# Interface edits in a minibinder against methylated-DNA--protein-cysteine methyltransferase

The target was methylated-DNA--protein-cysteine methyltransferase from Pseudomonadota.

Target sequence: MAARRKESALMHGYLITSPLGDIALRADGNALTGLFFVGQKFFPALALGRLDHGAPSVVVQARKQLAAYFDGTLQAFDLPLRLSGTAFQLRVWRELSAIPYGAVTSYGAIAARMGLGPEHARAVGGAIGRNPVSIVVPCHRVLAGGGGLAGYAAGLGRKQALLALEHGTRAPELARPAPPQTPYASTPQ

Starting binder: MKPEEYFKKLAKQKLTEEERQLLNIVRNLYRSGRKMLIKEVLKNFPEFTKKLGKEAVKEILKQ

Structure prediction before any mutation:
Amino acid sequence: MAARRKESALMHGYLITSPLGDIALRADGNALTGLFFVGQKFFPALALGRLDHGAPSVVVQARKQLAAYFDGTLQAFDLPLRLSGTAFQLRVWRELSAIPYGAVTSYGAIAARMGLGPEHARAVGGAIGRNPVSIVVPCHRVLAGGGGLAGYAAGLGRKQALLALEHGTRAPELARPAPPQTPYASTPQ
Amino acid sequence: MKPEEYFKKLAKQKLTEEERQLLNIVRNLYRSGRKMLIKEVLKNFPEFTKKLGKEAVKEILKQ
């Protein structure tokens, strides 16, 4: 009998290092269910441990792809995900997943893609802040309408660093306004 | 003074939660050799950069 009555509810968090601090990966079977910076807002209850030889293959794949992402050599993740949330959250996270590497959009533009008015941008922001798989579901690519960083569960410094990584030396500036455009505009350089 | 000593000096000051997170991020980027990312982060947080100080920034970005 393998049940541990007091700790049986905790999912494993597989710790890896990154240039932006330690990351905890969570998986269920062969799907990634979480990517959290240690110390971020809304960090889930996890049994944290070092990544070892017993880790699920999706966790090993995620670590490898994250290393390449931080190296600047990977622009699209190829990882099976399983996301749980409200219907509204799942819709928002699906819209996030469509934002290309190196592109940005706004909270209002995401609301518009969902058929919602601009007054729903705050609710969209709430769902974005609860994104369970940071980086891979790219909530860092969403800015305020004026181009400001607004919020990020893992802190604005990490948001800025992720954006700078994707844009090379051309970092998004807080004062730059978002021009009127399609919600998923790409700006290839 | 070496960048780690500047980090320790700043860590002893009264920092907001966001400033403490910024400090930790800059330290991690420094340890990872990611000086261009440090430069871009600091551009967008001028009050934090002022607290860190010009000499610290010079030493952090020195190469």

All structures and outcomes were computed by structure prediction, and none was confirmed by experiment.

## Design 1: L29F and R34K

In binder helix 2, L29 packed against target P19 and L20. Binder loop residue R34 touched target P19, hydrogen-bonded to the F70 backbone and formed a salt bridge with D71. With L29F and R34K, predicted binding was stronger, and this became the running best.

The larger F29 additionally reached target A161, whereas K34 only grazed F70 and D71. Binder Q21 gained packing on target R158 and hydrogen bonds to the G157 and R158 backbones. These gains may have outweighed the lost loop contacts, but neither edit could be credited individually.

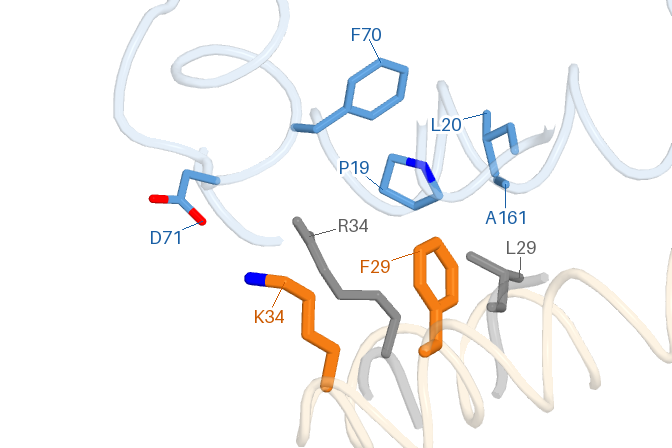
L29F and R34K near target P19, L20, F70, D71 and A161, with old side chains gray, new ones orange and target residues blue. Dashes in these pictures mark polar contacts in a single prediction; a bond that most other predictions lack is treated as absent in the text.

## Design 2: Q21V, N28R and E40K

Binder Q21 hydrogen-bonded to the backbone of target A154, G157 and R158, and binder N28 to that of P19. In binder helix 3, E40 rested on target A164 and made a backbone hydrogen bond with Q160. The combination scored far below the running best.

No reliable binding pose emerged. Valine lacks glutamine's hydrogen-bonding amide, arginine is much longer than asparagine, and E40K reverses a charge, so any of these edits could have contributed.

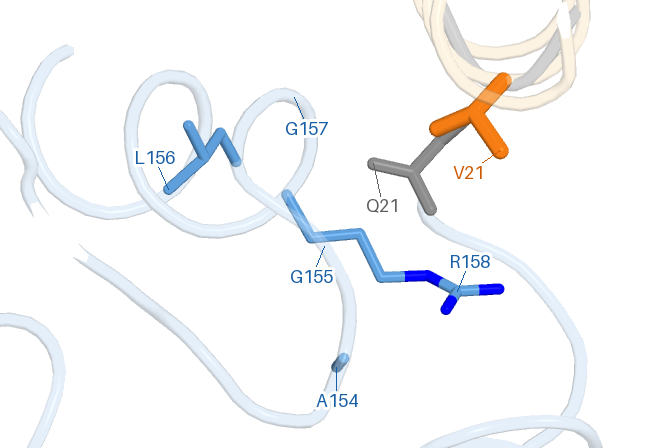
Q21V, overlaid on the earlier pose, beside target A154, G157 and R158.

## Design 3: I25V, L37N and F45P

Binder I25 packed against target L20, G157, R158 and A161. L37, in binder helix 3, lay on target A164 and L165, and binder loop residue F45 covered target L156, G157 and Q160. The calculation strongly disfavored these edits.

The binder could not be placed with confidence. Each edit removed nonpolar bulk from a packing position, which probably left too little complementary surface.

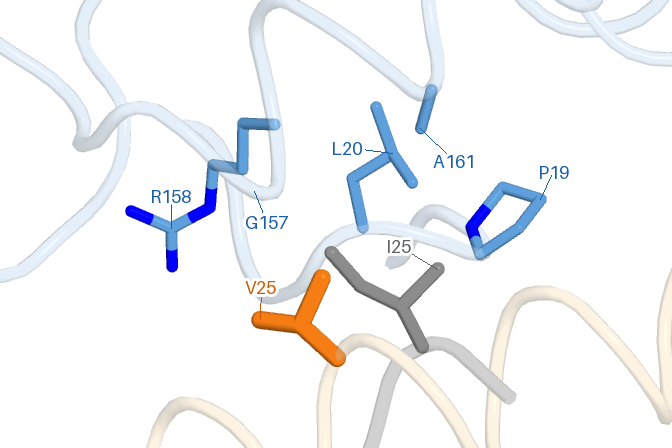
I25V, overlaid on the earlier pose, near target L20, G157, R158 and A161.

## Design 4: S32Y

S32, in binder helix 2, had no persistent target contact in the running best. Computed binding went down when tyrosine replaced it.

Y32 likewise found no stable partner on the target, so the contacts did not explain the decline.

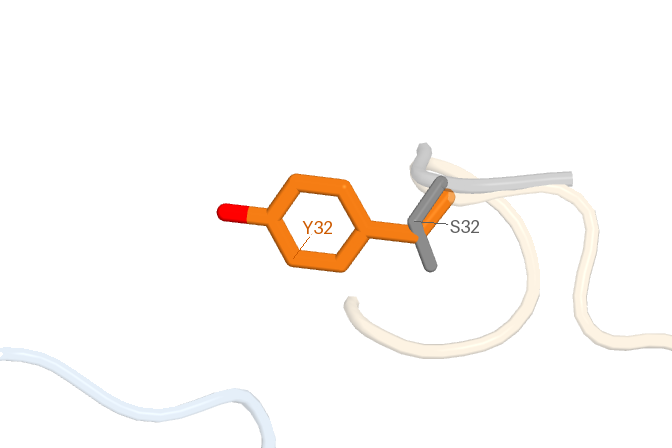
S32Y, with no target residue close enough to be drawn.

## Design 5: E40S

This edit shortened binder E40, which lay against target A164 and shared a backbone hydrogen bond with Q160. Predicted binding was weaker than for the running best.

S40 hydrogen-bonded to target Q160 but no longer packed on A164. Binder V41 also lost its packing on Q160, and binder N44 its hydrogen bond to it. Serine may have been too short to keep helix 3 well seated.

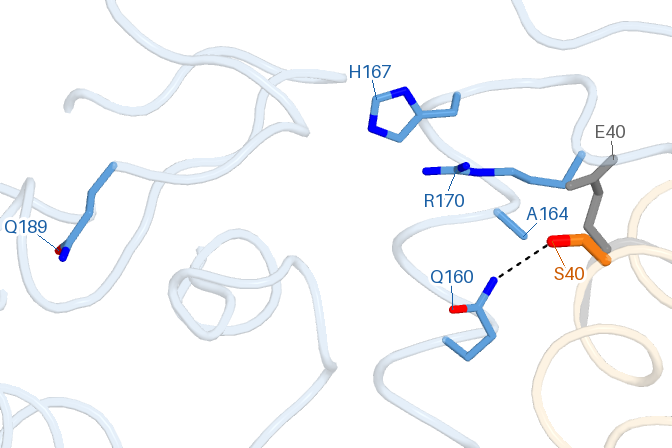
E40S near target Q160, A164 and H167.

## Design 6: L22M

L22, in binder helix 2, packed against target G157. The methionine variant scored below the running best.

M22 hardly reached G157. Glycine has no side chain, so packing against it requires a close approach, which branched leucine perhaps held better than flexible methionine.

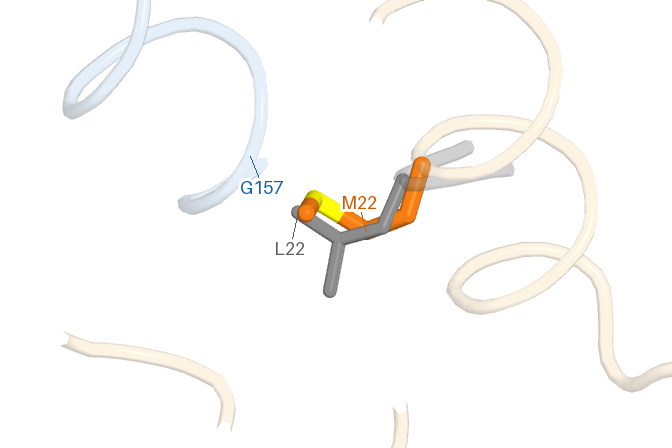
L22M beside target G157.

## Design 7: L37F

Phenylalanine replaced binder L37, which sat on target A164 and L165. Computed binding fell sharply.

F37 kept target L165 but exchanged A164 for G168 and T169. Although binder K34 gained packing on target D71, binder L22, F29 and V41 lost contact with target G157, L20 and Q160, respectively. The ring was probably too bulky here and displaced both binder helices.

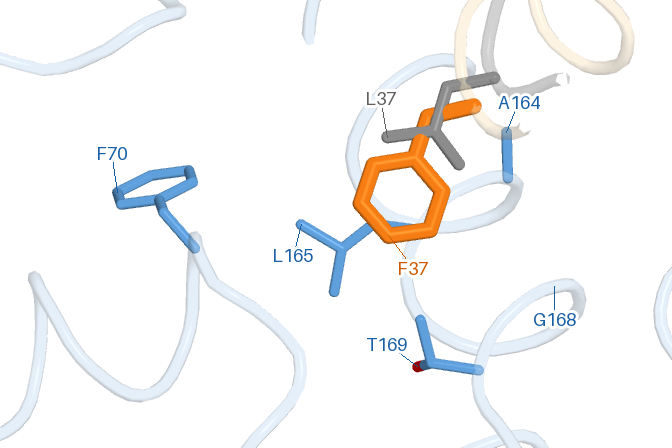
L37F near target A164, L165, G168 and T169.

## Design 8: Q21V, F29L and V41I

Binder Q21 hydrogen-bonded to the target backbone at A154, G157 and R158. Binder F29 packed on target P19, L20 and A161, and V41, in binder helix 3, on target Q160 and A161. Predicted binding was much weaker with the three edits.

The pose was uncertain. Leucine at position 29 had been compatible with the starting interface, so suspicion fell more on the lost amide at 21 or the added bulk at 41.

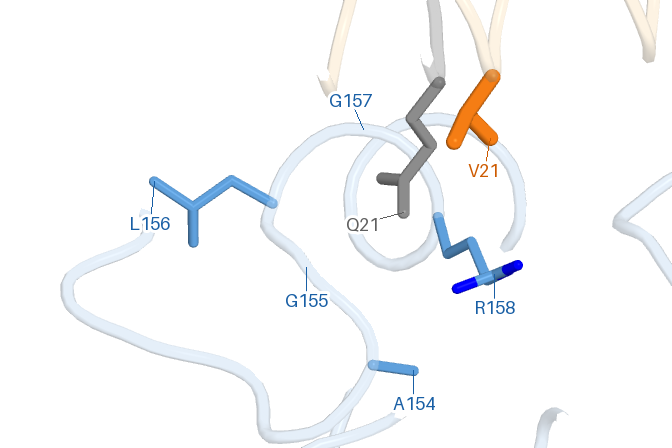
Q21V beside target A154, G157 and R158.

## Design 9: E18Y and Q21N

Both edits lay in binder helix 2, where E18 only brushed target L156, while Q21 packed on target R158 and hydrogen-bonded to the nearby backbone. The pair was heavily disfavored by the calculation.

No dependable complex was predicted. Asparagine retains an amide but may have been too short for the same bonds, although an effect of the tyrosine could not be excluded.

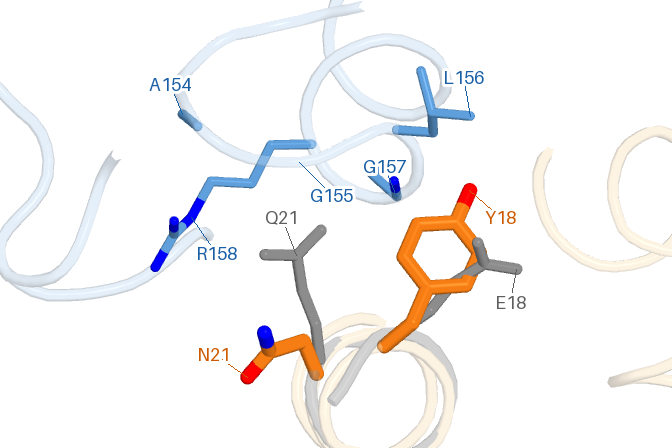
Q21N and E18Y, overlaid on the earlier pose, near target residues A154 to R158.

## Design 10: K34D, V41F and N44L

Binder K34 lightly touched target F70 and D71, and binder V41 packed on target Q160 and A161. N44, in binder helix 3, both packed on and hydrogen-bonded to target Q160. This design scored far below the running best.

Its placement on the target was unresolved. Plausible causes included repulsion between D34 and target D71, crowding by F41 and the loss of a polar side chain at 44.

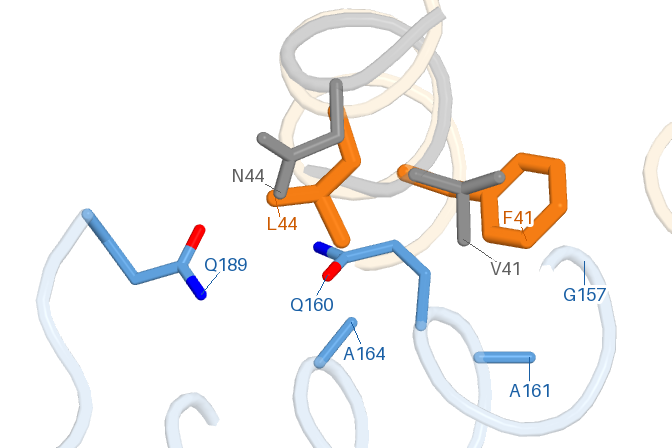
V41F and N44L, overlaid on the earlier pose, near target Q160, A161 and A164.

## Design 11: N44K

Lysine replaced binder N44, whose packing and hydrogen bond both involved target Q160. Computed binding went up, and N44K joined L29F and R34K in the running best.

K44 still packed on Q160 but made no hydrogen bond to it, suggesting that this bond was dispensable. Lysine can lay its long chain along a surface while keeping its charge in water, but no new contact accounted for the gain.

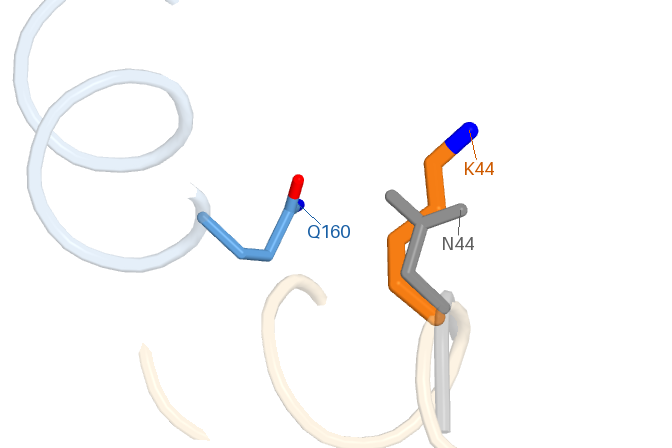
N44K beside target Q160.

## Design 12: N28I, L37V and F45S

Binder N28 packed on target P19 and hydrogen-bonded to its backbone. Binder L37 contacted target A164 and L165, and binder F45 lay over target L156, G157 and Q160. Together the edits made predicted binding far weaker.

No trustworthy pose was obtained. As in design 3, positions 37 and 45 both lost nonpolar surface, and here the amide at 28 was also removed. Their separate costs were unknown.

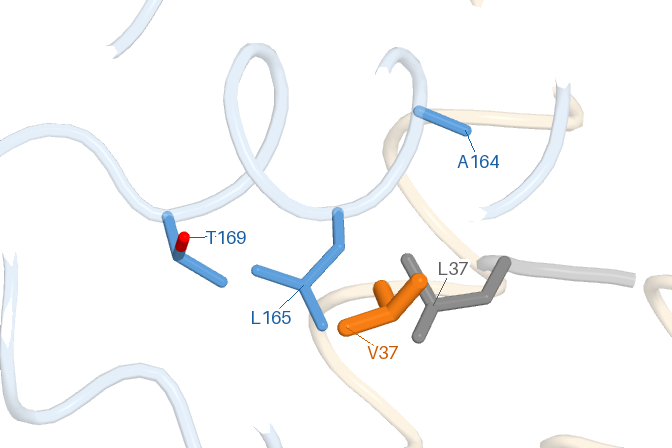
L37V near target A164, L165 and T169.

## Design 13: E17D, Q21A and K44L

In binder helix 2, E17 made marginal contact with target G39, and Q21 hydrogen-bonded to the backbone of target A154, G157 and R158. Binder K44 rested on target Q160. Computed binding dropped steeply with these edits.

The binder again had no well-defined position. Every replacement of Q21 had ended this way, which suggested a role for its amide, but each had come with other edits.

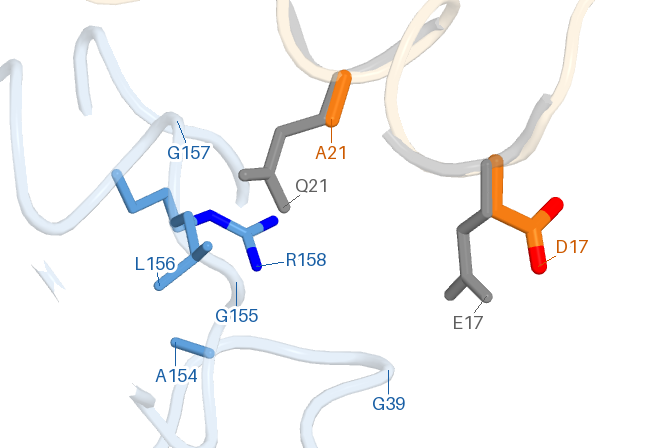
Q21A and E17D, overlaid on the earlier pose, near target G39, A154, G157 and R158.

## Design 14: I25L, F29L and S32Y

All three edits lay in binder helix 2. I25 packed on target L20, G157 and R158, F29 touched target P19, L20 and A161, and S32 had no lasting contact. The calculation favored the combination, which became the running best.

L25 kept the same partners, and the restored L29 gave up target A161. Y32 now hydrogen-bonded to target T17 and packed on S18 and P19. Binder K34 gained contact with target P19 and a hydrogen bond to the F70 backbone, and binder K44 reached target L149. Binder Q21 lost its bonds to the target backbone, so these were not essential in every setting.

Because S32Y alone had been disfavored in design 4, the tyrosine apparently depended on its surroundings. The leucines may have let helix 2 settle closer to the target loop, although K44 was also absent from that earlier design.

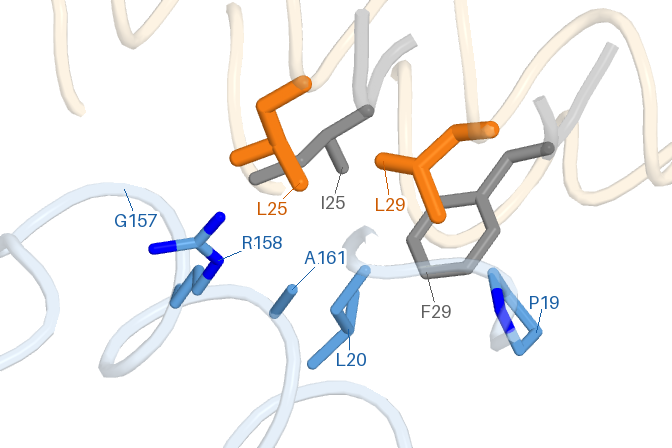
I25L and F29L near target P19, L20, G157, R158 and A161.

## Design 15: L29F, Y32D and L37K

Binder L29 packed on target P19 and L20, binder Y32 engaged target T17, S18 and P19, and binder L37 lay on target A164 and L165. The edited design scored far below the running best.

No credible pose remained. Since F29 had been tolerated earlier, the likelier causes were the loss of the tyrosine ring and the charge placed against a nonpolar patch at 37.

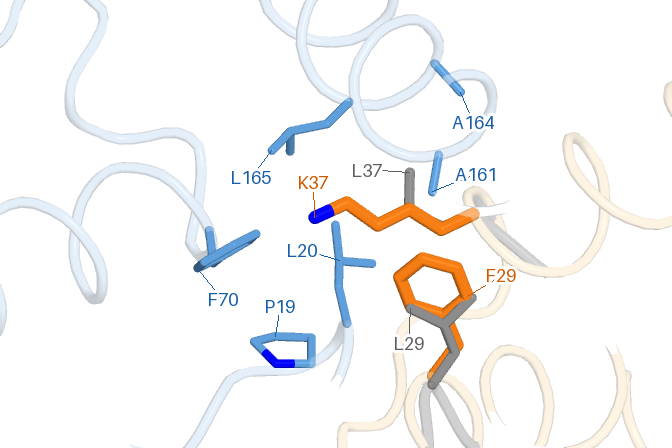
L37K and L29F, overlaid on the earlier pose, near target P19, L20, A164 and L165.

## Final design and target preferences

Design 14 was the overall best, with a confidently modelled interface and much stronger predicted binding than the start. It carried I25L, S32Y, R34K and N44K, with position 29 back to leucine.

Final binder: MKPEEYFKKLAKQKLTEEERQLLNLVRNLYRYGKKMLIKEVLKKFPEFTKKLGKEAVKEILKQ

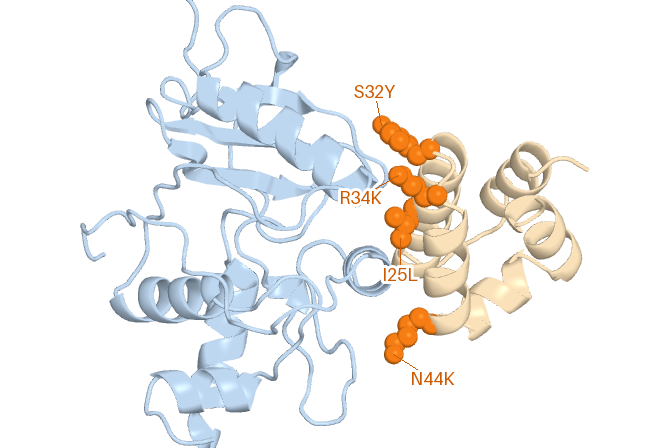
The final complex, with the target pale blue, the binder pale orange and side chains that differ from the start as orange spheres.

The predictions favored a nonpolar center of closely fitted side chains. Binder L25 and L29 covered target P19, L20, G157 and R158 between them. Binder L37 lay on target A164 and L165, V41 on A161, and F45 on L156 and G157.

Around this center, the calculation favored polar groups with enough reach. Binder N28 hydrogen-bonded to the backbone of target S18 and P19, and Y32, in the company of L25 and L29, to T17. Binder K34 bonded to the target F70 backbone and formed a salt bridge with D71. The long side chains of binder E40 and K44 packed on target A164 and on L149 and Q160, respectively.

Single edits argued against phenylalanine at binder position 37, serine at 40 and methionine at 22. Combined edits suggested, less firmly, keeping Q21 and N28 and avoiding an acid at 32 or 34, extra bulk at 41, and smaller or polar side chains at 37 and 45.